Mutating a minibinder against a Fusobacterium HTH crp-type protein

The target is an HTH crp-type domain-containing protein from Fusobacterium, possibly a single domain of it.

Target sequence: MISKEDIKQLGTIFPFWLELNQNDRAKIILSSRVLSLKKEAIFFNSHELDGLLFLKSGRLRFFLSSLDARDLPLYYLKDNEVEFFEDFNNKPISPILDIAFVVERNSEVLLIPYTVLNLFRKKYSIMERFLHDLTREKLSKSLLSLQNILLIPLKKRLLNFLYSLKKTEIFLTHEEIAKKLGSSREVISRNLKILEKENFLKMNRKKIIMIGRGEVL

Starting binder sequence: SKTKKEKKELKKSLKKVLKAGIKKAKELKKENKGDKKIVKRLSKLLKILKVHEKELAGHLDEVLEVVGEDVDNEELISDFHDFVFAEIDYAVN

Co-folded model of the target and the binder:
Amino acid sequence: MISKEDIKQLGTIFPFWLELNQNDRAKIILSSRVLSLKKEAIFFNSHELDGLLFLKSGRLRFFLSSLDARDLPLYYLKDNEVEFFEDFNNKPISPILDIAFVVERNSEVLLIPYTVLNLFRKKYSIMERFLHDLTREKLSKSLLSLQNILLIPLKKRLLNFLYSLKKTEIFLTHEEIAKKLGSSREVISRNLKILEKENFLKMNRKKIIMIGRGEVL
Amino acid sequence: SKTKKEKKELKKSLKKVLKAGIKKAKELKKENKGDKKIVKRLSKLLKILKVHEKELAGHLDEVLEVVGEDVDNEELISDFHDFVFAEIDYAVN
């Protein structure tokens, strides 16, 4: 069940909230819930989180997961933003790609379930338009992320790889890192020196010590 | 607006819907015990339904205060039933 303040939030989430009749507003309220998500948890498209996600507090990092390739960053969901999180695997030619998110900070999410939204898409064309516009925005953000990935220099890809390990001390050799990034040991060593000069990390004889955290890509 | 008796009957009817949903989800969980994915979904749904059943009476008073007391009780009960059972179907399929 959601709180009185969460009920008021629904009127902000849906610009057409007052155009819904009283029974339909009551139905959405009674069907909605708040979820607490723990830092570092990873969620793939699943029945329990399918629907409209409103981030009350926290930070979610959305990425494209693949069985055969590295994960690709897509976008963040930040405080007071909304995401329409639906199962892409229901498409006729669904690839082995999943949209997922990782919880970067302890988060609270107001969920309006997919099942109730699906009923209202049929009843109210403005609901369908709203959900379609959210999906279009998601596509636009994803395309911008793809553009940035293609233009990101090796130094940045190296830093992102090191952050992805989520460790303060990293015991990978420069050659091991080079293999993972499709580069040479010499190029990785040069870029690690640059990152050290820029105070992102320190290097000791057989380890990399991460410092200066707090920024998200 | 609604009388005190009408609100009490609405709360009772919505609670009965949740109890029927809990019963159905438990039956389906038992019938599908060989499918770990379905069992996990139904177990999470059962937790949600049980919380809603406990909190319904107070929550409905807040809902009626916000949306107004002119809601059609029979329509709301029917719609809530359809929602609860759609959630159960979604968990299984």

All structures here, and the effects of every mutation, are computed predictions rather than measurements.

The first trial makes H59Q in the starting binder, and this variant is predicted to bind more tightly. In the binder's second helix, H59 rests against the target's M1 and I2 and hydrogen bonds to the I2 backbone. Glutamine keeps that bond and the M1 contact, and trades its packing against I2 for the target's L30. The binder's E55 also meets M1, while its D70 and V71 lose backbone hydrogen bonds to the target's Q22. A slim, flexible amide may fit here better than a ring while still satisfying the backbone. This variant becomes the template, the best design so far, on which the next mutations are made.

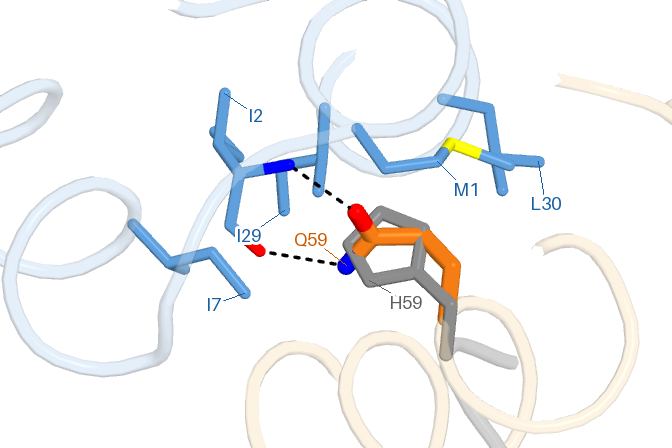
H59Q beside the target's M1, I2 and L30, with the old side chain in gray, the new one in orange and target residues in blue. The close-ups each come from a single predicted structure, whose polar contacts are dashed; only those that persist from model to model count as bonds in the text.

The second trial combines Q59F and E87L, and the predicted verdict is a large loss. The variant has no reliable placement on the target, so only the old contacts can guide us. Phenylalanine cannot make Q59's hydrogen bond to the target's I2, and leucine cannot make the one from E87, in the binder's third helix, to the target's T115. Either loss could be responsible.

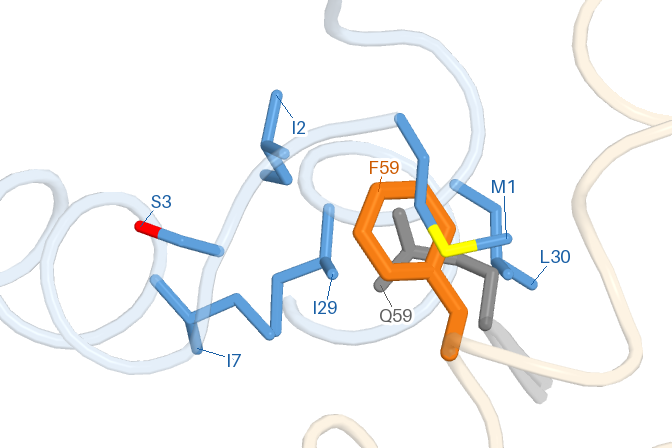
Q59F among the target's M1, I2, I29 and L30.

With E27K, predicted binding holds steady. This position in the binder's first helix has no lasting contact with the target as either residue, which probably explains why even a charge reversal matters so little. The template is unchanged.

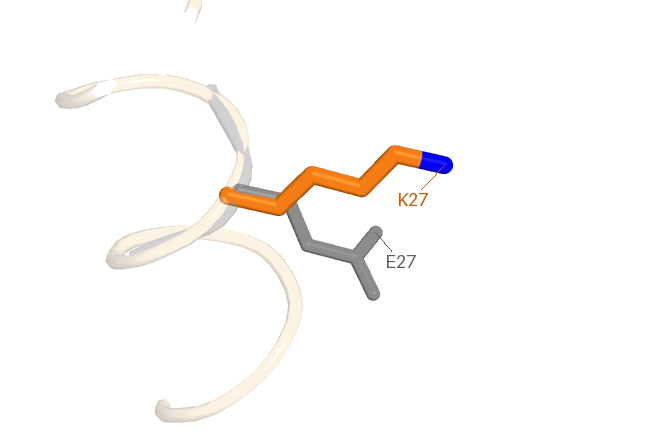
E27K, with no target residue near enough to draw.

The model suggests that the next pair, D70G and E75Q, strengthens the interface. Position 70, in the loop between the binder's second and third helices, only grazes the target's Q22 before and after. E75 lies against the target's N23, close to the negatively charged D24. Glutamine keeps the N23 contact without the like charge, although the binder's V71 slips off N23. Reduced repulsion is a plausible explanation, but glycine may also ease the loop's turn, and this trial cannot separate the two. Both mutations enter the template.

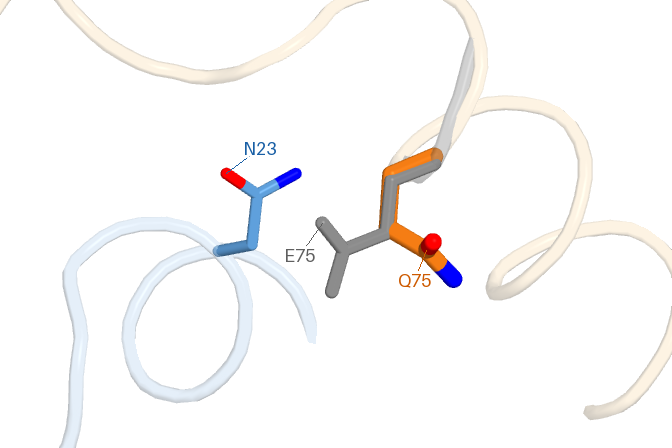
E75Q next to the target's N23.

The variant carrying K44A and E87H is predicted to bind far less tightly than the template, and its position on the target is uncertain. Alanine removes the salt bridge from K44, in the binder's second helix, to the target's E48. Histidine replaces the glutamate that lies against the target's T115 and hydrogen bonds to it, and a ring may not reproduce that geometry. The blame cannot be divided between them, and neither is kept.

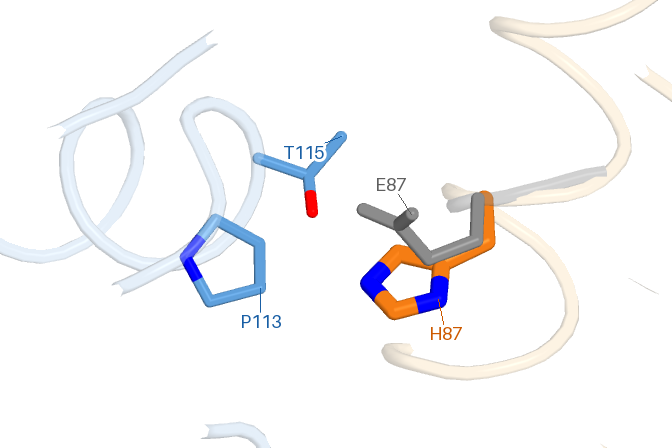
E87H near the target's P113 and T115, with the variant overlaid on the earlier design's pose.

For Q75R with L76Y, the computed result is a heavy loss, with no dependable bound arrangement. In the template's third helix, Q75 touches the target's N23, and L76 sits on the nonpolar A26 and L30. Tyrosine may be too large or polar for that patch, and arginine brings a long, positive side chain near the target's K27. These remain guesses, and the template stands.

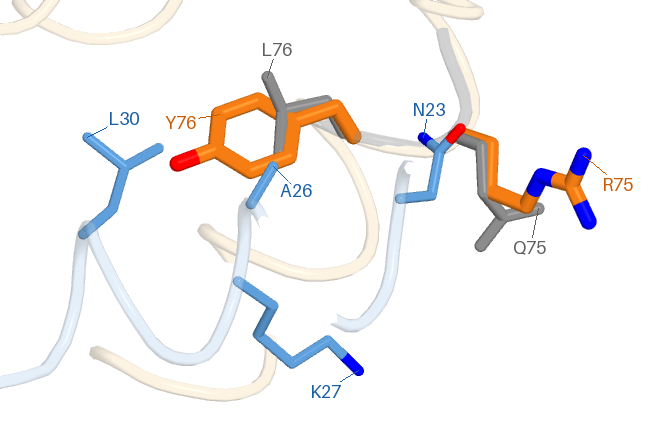
L76Y and Q75R near the target's N23, A26, K27 and L30, with the variant overlaid on the earlier design's pose.

With E65T, V71L and F83M together, predicted binding weakens sharply. Threonine gives up E65's salt bridge to the target's K4. In the loop, L71 keeps the contact with the target's Q22 and adds a backbone hydrogen bond. F83 spans the target's S31, P113 and V116, whereas methionine retains only V116 and turns toward K27. The binder's Q75 and A86 also lose contact with the target's N23 and T115, respectively. The missing salt bridge and the missing broad ring are both reasonable suspects, and the set is dropped.

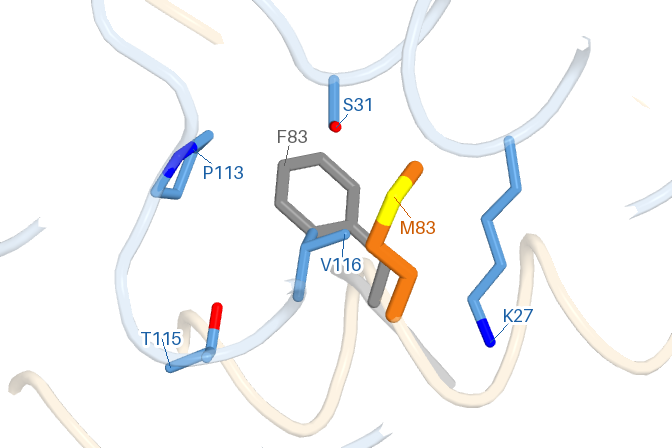
F83M among the target's K27, S31, P113 and V116.

According to the model, E87T alone greatly weakens the interface. Threonine still hydrogen bonds to the target's T115 but no longer nestles against it. The binder's A86 also leaves T115 while F83 moves onto it, and the binder's Y90 changes how it hydrogen bonds to the target's H47. A hydrogen bond is apparently not enough here: glutamate's reach may be what lets the helix sit properly. E87 stays, and this single mutation makes it a stronger suspect in the earlier losses that involved it.

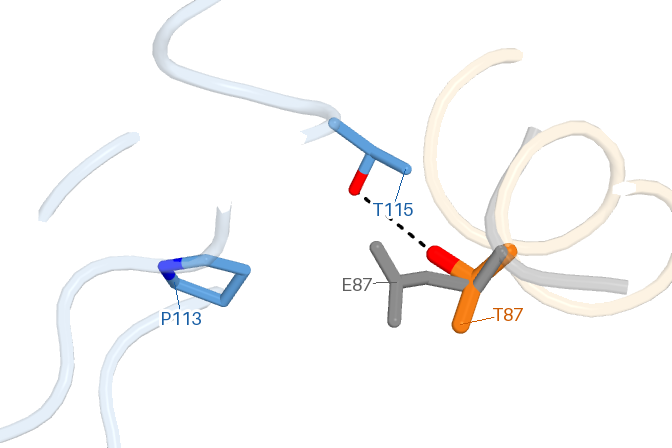
E87T beside the target's P113 and T115.

The R41K and D79S variant is expected to bind much more weakly than the template. R41, in the binder's second helix, lies against the target's H47, while lysine leaves it and only brushes the target's D87. Lysine conserves the charge but lacks arginine's flat guanidinium group, which suits a histidine ring. Serine at 79 escapes the like charge of the target's D24 and stays on K27, but exchanges a salt bridge with K27 for a backbone hydrogen bond. The binder's V71 regains the target's N23, and A86 loses T115. Either mutation could account for the decline, and neither is retained.

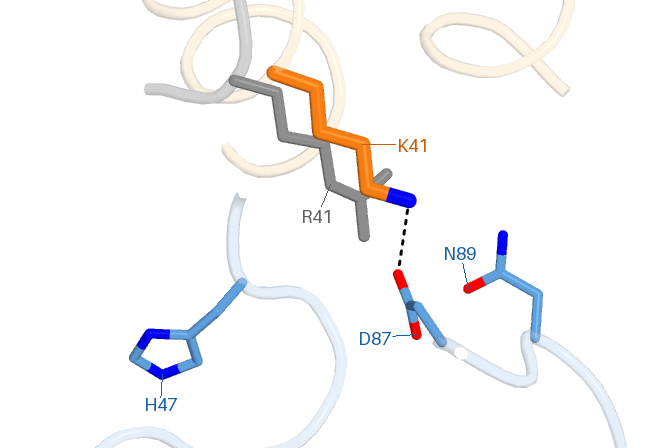
R41K near the target's H47, D87 and N89.

The prediction for L76F, F83A and Y90E is a large loss, and the binder finds no convincing position. All lie along its third helix. Phenylalanine enlarges the residue on the target's A26 and L30, and alanine removes the ring spanning S31, P113 and V116. The binder's Y90 touches the target's H47, D50, Y114 and T115, with hydrogen bonds involving H47 and D50. Glutamate would shrink that footprint and put a negative charge near D50. With so much altered, no single cause can be assigned, and the template is kept.

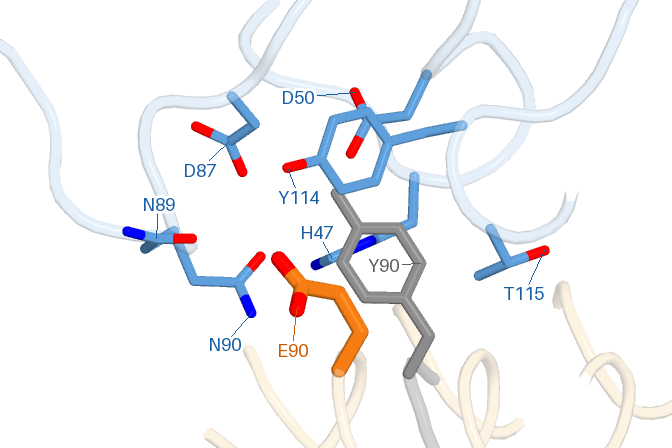
Y90E among the target's H47, D50, Y114 and T115.

With K44S, E62L and A86S, predicted binding improves. Serine at 44 gives up the salt bridge and hardly reaches the target's E48. In the same helix, E62 touches only the target's K4, whereas leucine covers S3, K4 and I7. S86 keeps alanine's contact with the target's T115. The binder's H52, V66 and V67 also gain packing against the target's S31, K4 and Q22, respectively. Added nonpolar contact at 62 is an appealing explanation, though it is not tested alone. The bridge to E48 appears dispensable in this setting, which points further toward E87H in the earlier K44A pair. All three mutations join the template.

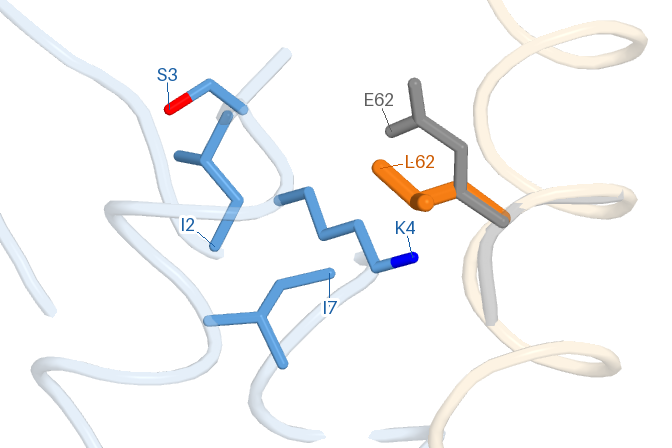
E62L beside the target's I2, S3, K4 and I7.

The model indicates that A91N leaves the interface about as it was. Near the end of the binder's third helix, both residues only skim the target's H47, so the new amide seems to find little to do. The template keeps alanine.

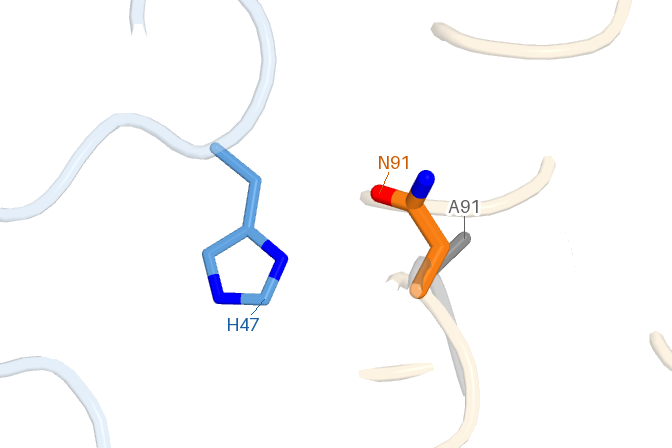
A91N near the target's H47.

The variant with Q75F, F83I and E87L is predicted to bind far less tightly, with no trustworthy docking arrangement. Phenylalanine replaces a polar neighbor of the target's N23, isoleucine offers less reach across S31, P113 and V116, and leucine cannot hydrogen bond to T115. The last change could be sufficient, given the E87T result, but the others may contribute. None is carried forward.

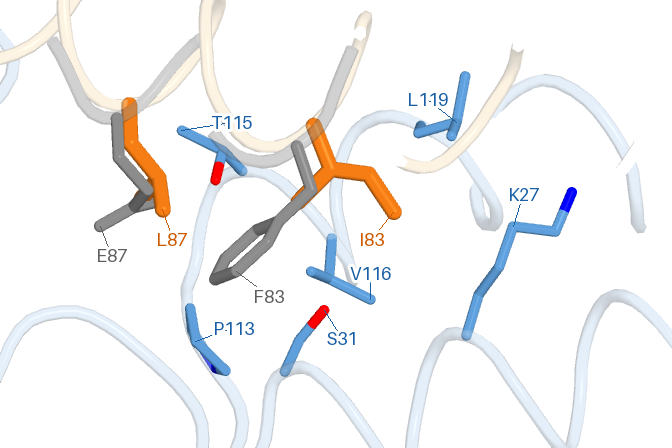
F83I and E87L near the target's S31, P113, T115 and V116.

For R41N with L76W, the computed verdict is again a large loss. Asparagine still touches the target's H47 but lacks the hydrogen bond that R41 makes to the target's N90 in this template. Tryptophan stays on A26 and L30, yet the binder's V66, V67 and Q75 lose packing against the target's K4, R25 and N23, respectively. The bulky ring may prop this end of the binder away from the target, although the shorter residue at 41 could also matter. The pair is discarded.

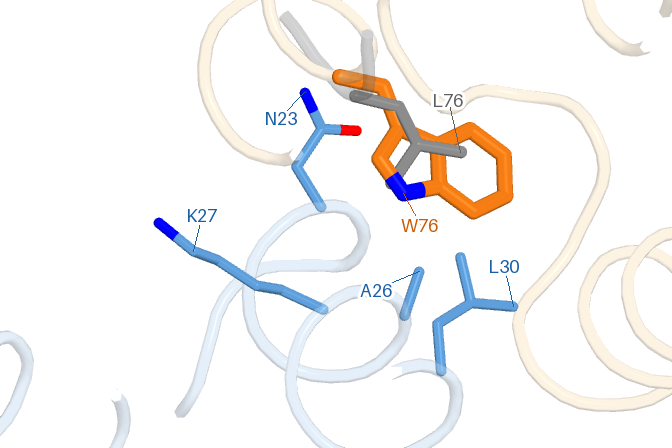
L76W among the target's N23, A26, K27 and L30.

With D79A and E87L, predicted binding falls steeply and the binder's placement becomes uncertain. Alanine removes the charge near the target's D24, but also the carboxylate beside K27. Leucine again removes the hydrogen bond to the target's T115. Because position 87 is already known to be sensitive in these predictions, the result says little about position 79. The template is unchanged.

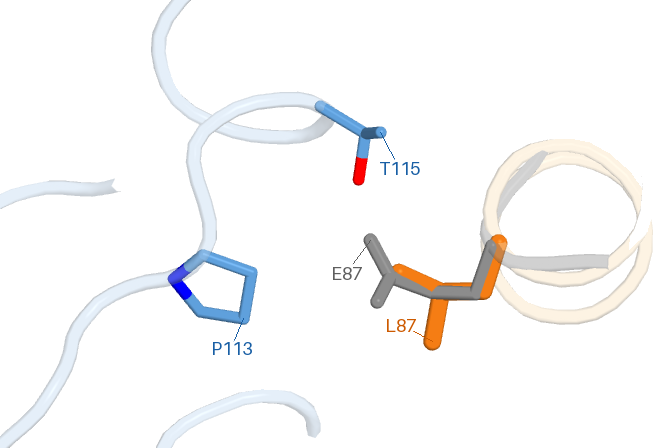
E87L near the target's P113 and T115, with the variant overlaid on the earlier design's pose.

The model has G70Y and N93S weakening the interface considerably. Tyrosine, like glycine, only grazes the target's Q22, and serine at the binder's C-terminus loses a faint contact with the target's N90. Elsewhere, the binder's H52 leaves the target's S31, L76 leaves A26, and V67 loses its backbone hydrogen bond to Q22. The mutated residues' own contacts do not explain so large a drop, though tyrosine might distort the loop. Neither mutation is kept.

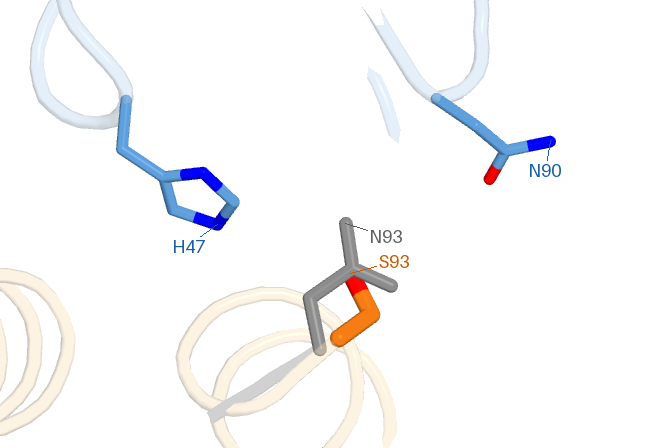
N93S near the target's H47 and N90.

The best design overall carries K44S, H59Q, E62L, D70G, E75Q and A86S. It is predicted to bind far better than the starting binder, and its interface is modelled with confidence.

Final binder sequence: SKTKKEKKELKKSLKKVLKAGIKKAKELKKENKGDKKIVKRLSSLLKILKVHEKELAGQLDLVLEVVGEGVDNEQLISDFHDFVFSEIDYAVN

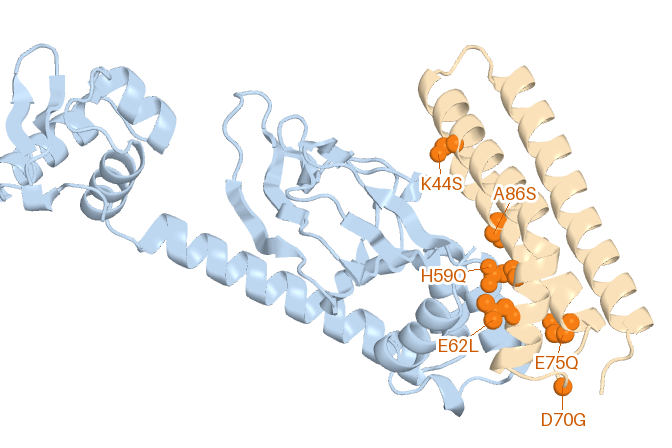
The final complex, with the target in pale blue, the binder in pale orange and side chains that differ from the start as orange spheres.

Against this target, the predictions favor a binder that combines nonpolar packing with well-placed polar groups. On the binder's second helix, they favor glutamine at 59 for the target's I2 backbone and L30, with L62, V63 and V66 covering the surface around the target's K4, I7, A26 and I29. They also retain E65 to pair with the target's K4, and R41 to reach its H47 and N90. The preferred loop has glycine at 70, followed by neutral Q75 near the target's D24.

On the third helix, the favored residues are L76 and F80 over the target's L30, D79 beside K27, F83 across S31, P113 and V116, E87 on T115, and Y90 against H47, D50 and Y114. The predictions argue most directly against shortening E87, and every variant that replaces it fares much worse. They also discourage aromatic bulk at 76, smaller side chains at 83, and replacing R41 or Y90. Those cautions are less certain, because each comes from mutations made in combination, and only the preferences for Q59 and E87 are supported by single changes.